Shaping a nanobody against a Thermaceae homeodomain-like domain protein

Tryptophan is the most distinctive residue at this site on the homeodomain-like domain protein from Thermaceae, recurring along helices that also carry arginines and leucines. The binder is a 118-residue nanobody. All structures and binding effects described here are computed predictions, not measurements.

Target sequence: MSRRIAPIDWAESAEELEELYRREKHLERRKRLQAMWLVRRGKEAQEAAKKVGIGRKTLSRWLGWYRAGGSKSAEPGWMKANSWN

Starting nanobody: QVQLVEYGGGSVQAGGYLRLSCVASGSISSIRAYGWYRQAPGKERELVASILLGIGEYYADSVKGRFTISRDNAKNTVYLQMNSLKPEDTAVYYCAAGEGLGFTNAYWGQGTQVTVSS

In silico complex, binder last:
């Protein structure tokens, strides 16, 4: 089996994440929401990354952003054009 | 637990621009979503733009290409840059913050008036 994902303190139920995913029309955001949903359901990291069509390193980065919430530690890659100020 | 204060509203001519700010304080490490809603007189409050941390940004169709949401992490501030303003953008604008990736039971600011003249 793939390595298990470290525990996450989810604010959402799996059903809430599924609803967000299914309503999202923007491709990039939809992929990220799908990843959150699959991991919330208990899917293994390698399988979740494969289903979404991303690398395992990318999945780990997205989960890290989620774990951090509003903290600065999660942000070096997301802050290119719109948030560096 | 979380307080939000909006700044930057005002009056402007059509075609103009404004930049709204929303300063967050309190237990903000738990926040995973920020957004801007607006409510015009006699209308329902509507989501204008949001940023889901780690996910991305959303814009209502009516503002795509004209409005930009952004976040300054060092100042705990979320912005709405509003360009090419139209009279139909006239509304009270509210900042919202959610502990999940949405705005169910969100924290809300007091609102700031934006008025766009013909």
């Amino acid at each position: 089996m793939s390595r298990r994902i470290a525990p996450i303190d989810w604010a959402e139920s799996a059903e809430e994440l599924e609803e967000l995913y299914r309503r999202e029309k923007h491709l990039e955001r939809r992929k990220r929401l799908q990843a959150m949903w699959l991991v919330r359901r208990g899917k293994e990291a390698q399988e979740a990354a494969k289903k979404v069509g991303i690398g395992r390193k990318t999945l780990s980065r997205w989960l890290g952003w989620y774990r951090a919430g509003g903290s600065k530690s999660a942000e070096p890659g997301w802050m290119k054009a719109n948030s560096w100020n | 637990q979380v307080q939000l204060v909006e700044y930057g509203g005002g009056s402007v001519q059509a075609g103009g621009y404004l930049r709204l700010s929303c300063v967050a304080s309190g237990s903000i490490s738990s926040i995973r979503a920020y957004g801007w809603y607006r409510q015009a007189p006699g209308k329902e409050r509507e989501l204008v733009a949001s940023i889901l941390l780690g996910i991305g940004e959303y814009y209502a169709d009516s503002v795509k290409g004209r409005f930009t949401i952004s976040r300054d992490n060092a100042k705990n501030t979320v912005y709405l840059q509003m360009n090419s303003l139209k009279p139909e953008d006239t509304a009270v604008y509210y900042c919202a913050a959610g502990e999940g990736l949405g705005f169910t039971n969100a924290y809300w600011g007091q609102g700031t008036q934006v008025t766009v003249s013909s």

Numbering is sequential along each chain, with no antibody scheme. Changes are always in the binder, and each is made on the running best and compared with it. At first that is the starting nanobody, which has no reliably predicted position on the target.

The first design, Arg32Tyr in CDR1, comes out behind in the prediction. It trades a positive charge for an aromatic ring, but neither version docks convincingly, so contacts cannot explain the result.

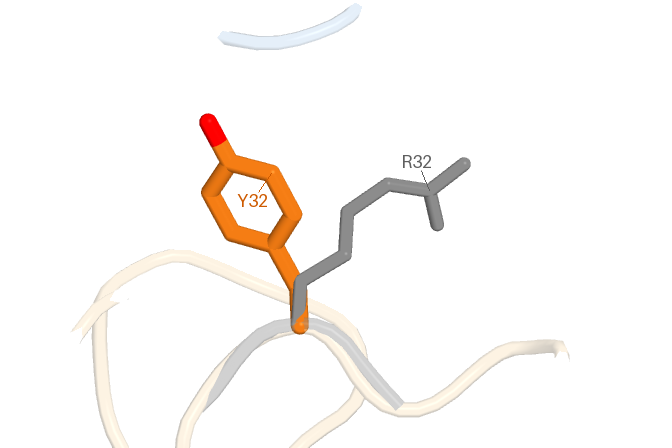
Arg32Tyr, with the old binder laid onto the new pose and no target residue near enough to draw; close-ups show old side chains gray, new ones orange and target residues blue. Throughout, dashed lines are the polar contacts of just the one model drawn; some don't hold up in repeat predictions, and the text doesn't count them.

Arg32Lys is computed to be unfavorable too. Lysine keeps the charge while giving up arginine's broad hydrogen-bonding head, and the placement stays uncertain.

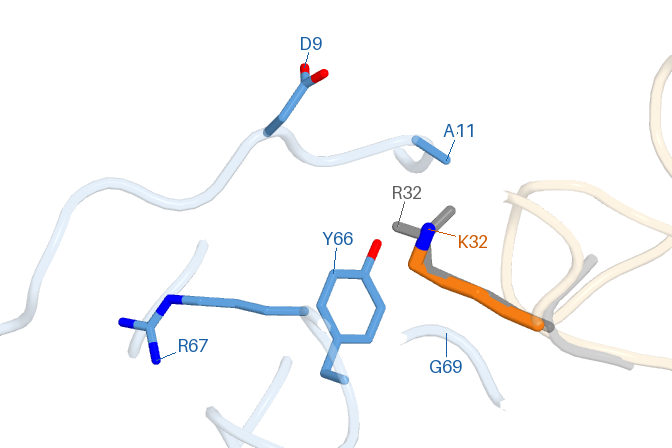
Arg32Lys with target Asp9, Ala11, Tyr66, Arg67 and Gly69.

With Leu101Val in CDR3, the design falls behind in the prediction. The side chain is shorter and still hydrophobic, but there is no dependable interface in which to judge its fit.

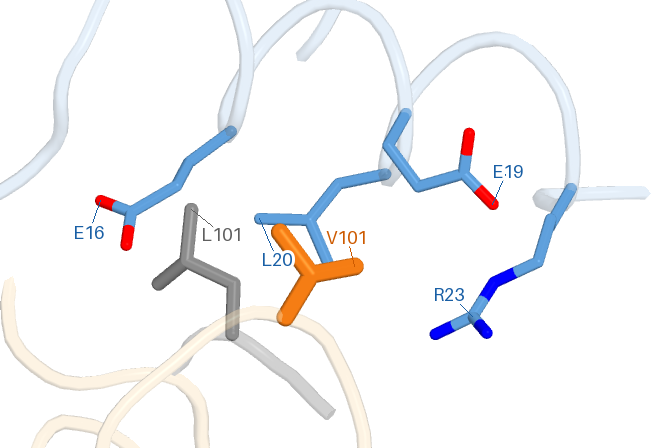
Leu101Val, the old binder laid onto the new pose, with target Glu16, Glu19, Leu20 and Arg23.

Leu101Gln is also computed to be unfavorable. A polar amide here leaves the binding arrangement unresolved.

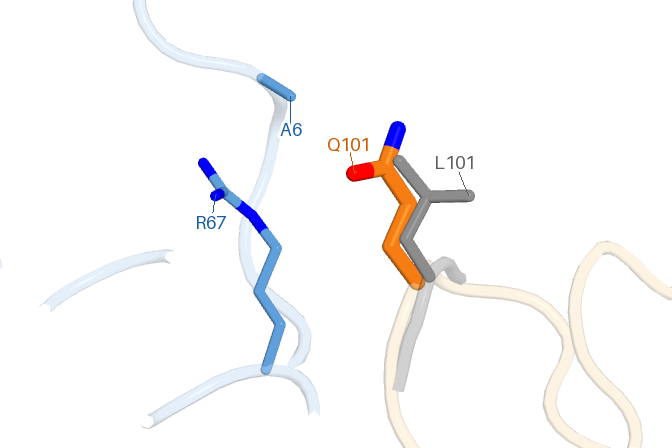
Leu101Gln, the old binder laid onto the new pose, with target Ala6 and Arg67.

Gly54Asp in CDR2 and Gly100Pro in CDR3 together come out behind in the prediction. Both remove a flexible glycine, one adding charge and the other a rigid ring. Docking remains doubtful, and neither can be blamed individually.

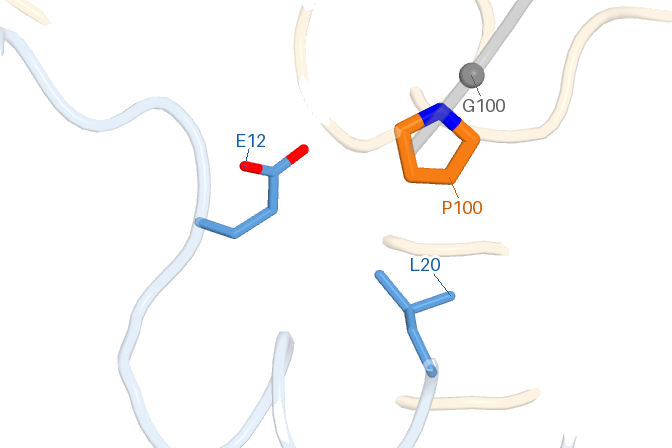
Gly100Pro, the old binder laid onto the new pose, with target Glu12 and Leu20.

For Arg32Ile, the computed effect is unfavorable. A branched hydrophobe replaces the charge, again with no trustworthy contacts to interpret.

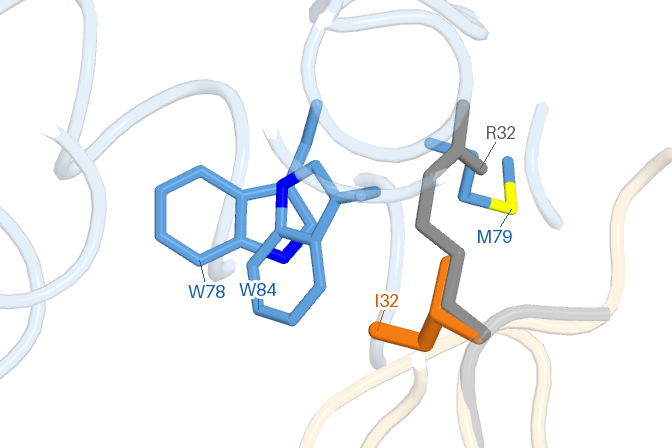
Arg32Ile, the old binder laid onto the new pose, with target Trp78, Met79 and Trp84.

Leu101Asn comes out behind in the prediction. This smaller amide also fails to settle the nanobody anywhere, so the starting sequence remains the running best.

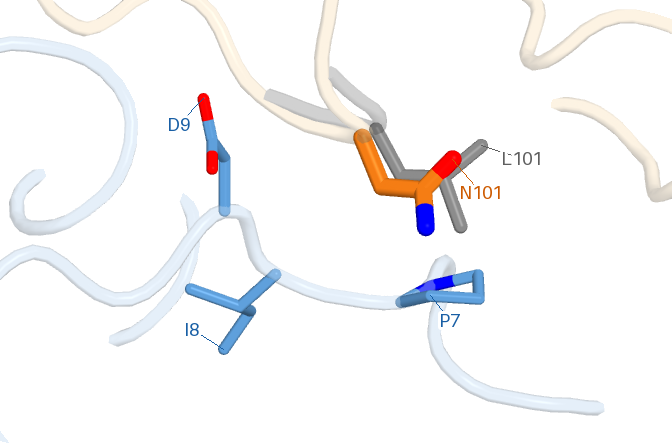
Leu101Asn, the old binder laid onto the new pose, with target Pro7, Ile8 and Asp9.

Ser30Arg in CDR1 and Glu57Asp in CDR2 together come out far ahead in the prediction, and both are carried forward. There is now a credible interface. Binder Arg30 forms a salt bridge with Asp9 in a target loop, while the backbone of binder Asp57 hydrogen-bonds to Arg29 in a target helix. Arginine offers reach and charge that serine lacks, which plausibly helps anchor the nanobody, but this design alone cannot divide the credit.

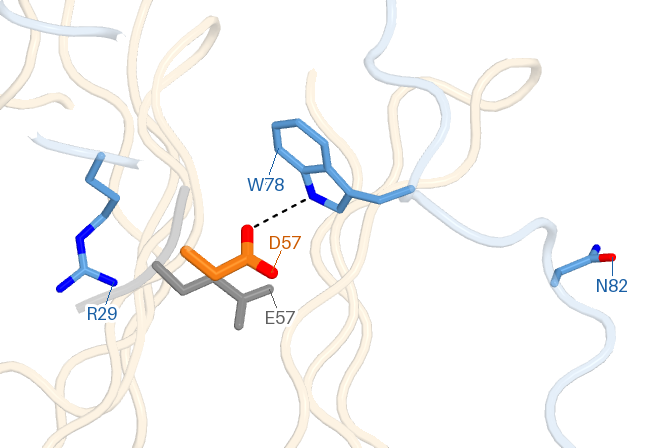
Glu57Asp with target Arg29, Trp78 and Asn82.

Ile55Met in CDR2 is computed to be strongly unfavorable. The isoleucine nestles against target Arg29, Arg32, Leu33 and Met36. Methionine still meets target Arg32 and Met36, and adds a backbone hydrogen bond to that arginine, but lets go of the other two as the nanobody shifts. Binder Leu52 and Leu101 take over those contacts, and binder Ser29 replaces Ile28 in backbone pairing with target Gly70. Binder Arg32 also loses its hydrogen bond to the backbone of target Asp9. A compact, branched side chain probably holds this arrangement better than a long, flexible one.

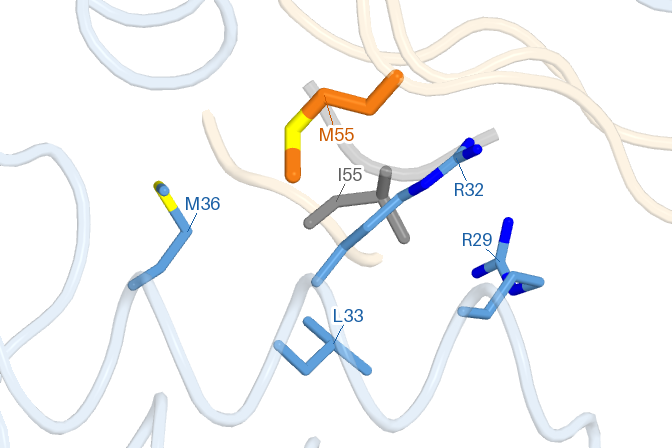
Ile55Met with target Arg29, Arg32, Leu33 and Met36.

Gly54Ala comes out ahead in the prediction and joins the running best. The glycine only grazes target Arg32, Met36, Trp62, Trp65 and Tyr66. Alanine sits against those last three aromatic residues, and its backbone hydrogen-bonds to target Arg32. The added methyl likely fills a small hydrophobic space and may steady the loop, apparently outweighing the loss of contact between binder Leu101 and target Leu20.

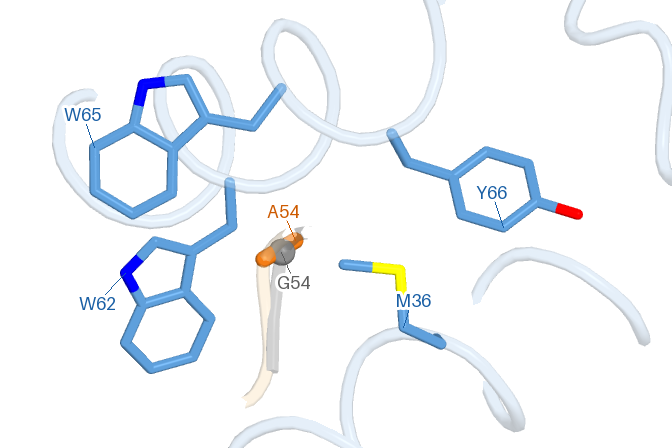
Gly54Ala with target Met36, Trp62, Trp65 and Tyr66.

Next door, Leu53Ile is computed to be favorable and is kept. Leucine rests against target Gly69, and isoleucine holds that contact while also meeting target Trp65. The two are isomers, so the gain is presumably one of shape: branching nearer the backbone puts hydrophobic surface against the tryptophan.

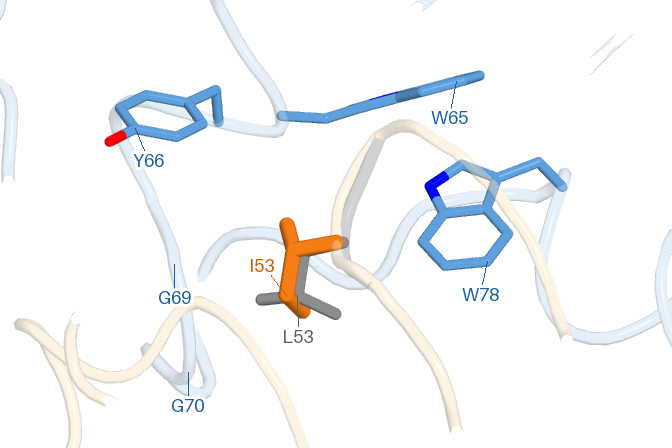
Leu53Ile with target Trp65, Tyr66, Gly69, Gly70 and Trp78.

Asp57Glu comes out about level in the prediction, and the running best keeps aspartate. Either residue bonds to target Arg29 through its backbone, which would explain why side-chain length hardly matters. Since this undoes half of the earlier pair, it suggests that Ser30Arg supplied most of that gain, although the neighboring residues have since changed.

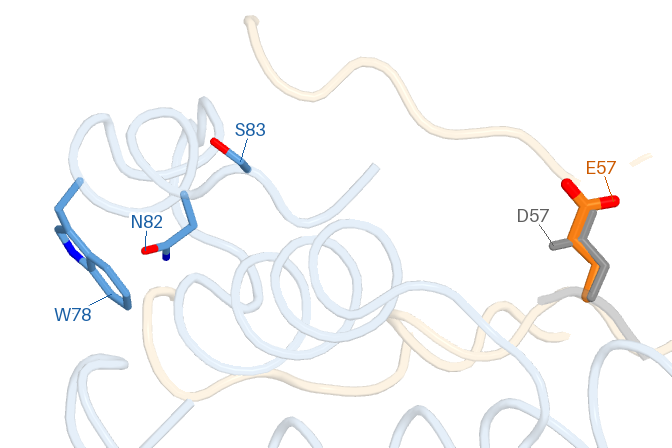
Asp57Glu with target Trp78, Asn82 and Ser83.

Arg32Tyr, now made on a well-placed nanobody, falls far behind in the prediction. Binder Arg32 lies along target Tyr66 and hydrogen-bonds to its backbone. Tyrosine touches target Ala11, Tyr66 and Gly69 but lacks that bond. Binder Ile28 also loses its backbone bond and packing with target Gly70, and binder Ala54 loses its bond to target Arg32. The ring seems unable to replace arginine's slender stem and donor-rich tip without disturbing both loops.

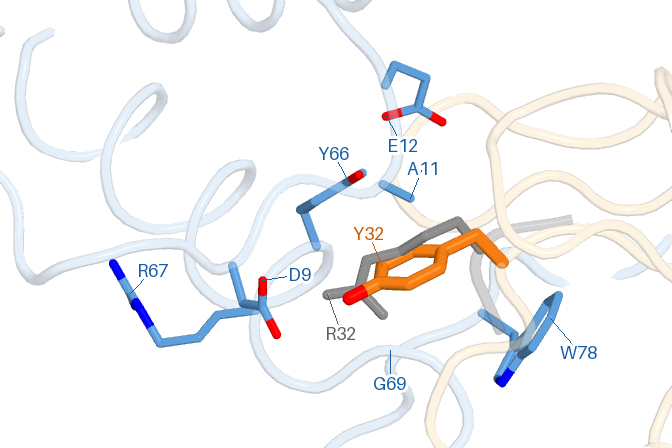
Arg32Tyr with target Asp9, Ala11, Glu12, Tyr66, Arg67, Gly69 and Trp78.

The pairing of Arg32Lys with Gly56Arg in CDR2 is computed to be heavily unfavorable. Beforehand, binder Arg32 grips target Tyr66 and binder Gly56 just brushes target Arg29 and Asn82. Afterward, the nanobody has no reliable placement. Lysine may be a poor substitute at the tyrosine, or the new arginine may crowd and repel target Arg29; the two effects cannot be separated.

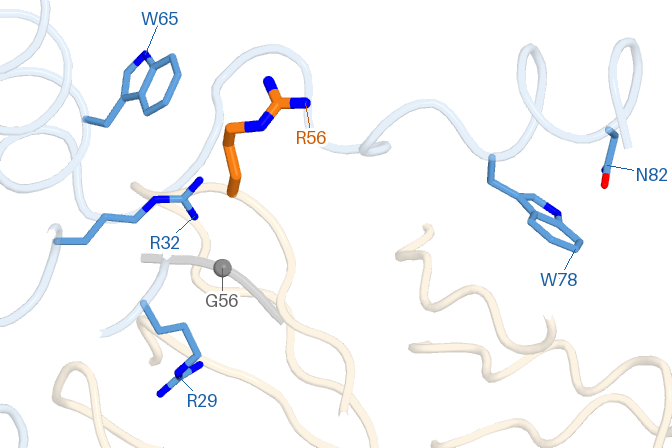
Gly56Arg with target Arg29, Arg32, Trp65, Trp78 and Asn82.

Ile55Arg comes out far behind in the prediction. Isoleucine's fit against target Arg29, Arg32 and Leu33 gives way to uncertain docking. As with methionine, a long, flexible chain seems ill suited here, and this one also brings positive charge toward the target's arginines.

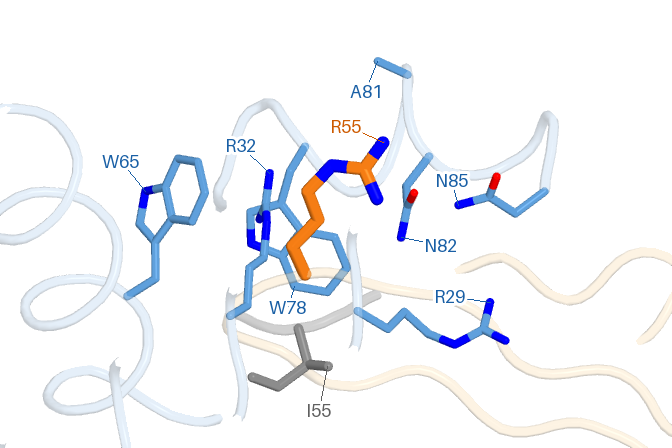
Ile55Arg, laid onto the earlier design's pose, with target Arg29, Arg32, Trp65, Trp78, Ala81, Asn82 and Asn85.

Ile28Glu and Ile31Thr, both in CDR1, are computed to be roughly neutral together and are not kept. Both positions retain their backbone-to-backbone hydrogen bonds with target Gly70, and Glu28 leans on that glycine as the isoleucine does. Main-chain pairing probably explains the tolerance for more polar side chains.

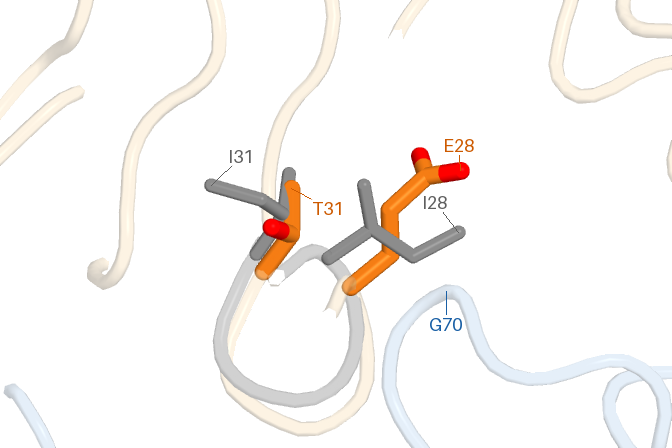
Ile28Glu and Ile31Thr with target Gly70.

The best design overall carries Ser30Arg, Leu53Ile, Gly54Ala and Glu57Asp. It comes out far ahead of the start in the prediction, with a confidently modelled interface.

Its sequence: QVQLVEYGGGSVQAGGYLRLSCVASGSISRIRAYGWYRQAPGKERELVASILIAIGDYYADSVKGRFTISRDNAKNTVYLQMNSLKPEDTAVYYCAAGEGLGFTNAYWGQGTQVTVSS

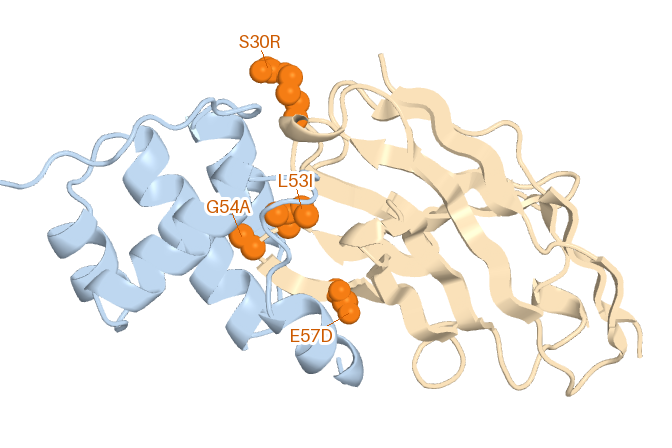
The whole final complex, target pale blue and binder pale orange, with side chains that differ from the start as orange spheres.

What this target wants, according to the predictions, is polar anchoring from CDR1 and close hydrophobic fit from CDR2. In CDR1 they favor arginine at 30 to pair with target Asp9, arginine at 32 to hold target Tyr66, and a backbone at 28 and 31 that pairs with target Gly70. In CDR2 they favor isoleucine at 53 against target Trp65, alanine at 54 against target Trp65 and Tyr66, and isoleucine at 55 against target Leu33 and the arginines nearby. Either acidic residue serves at 57.

Binder Leu101 contacts target Glu12 and Tyr66, and does better in the prediction than valine, glutamine or asparagine, though only compared before the docking settles. Binder Ile51, Tyr59, Arg71 and Asn73 complete the modelled interface, meeting target Trp78, Asn85, Met79 and Glu75 respectively, with Arg71 also bonding to the backbone of target Gly70; these positions are untested. The predictions argue against replacing binder Arg32, against long, flexible side chains at 55, and against changes that add contacts while breaking the backbone pairing between binder Ile28 and target Gly70.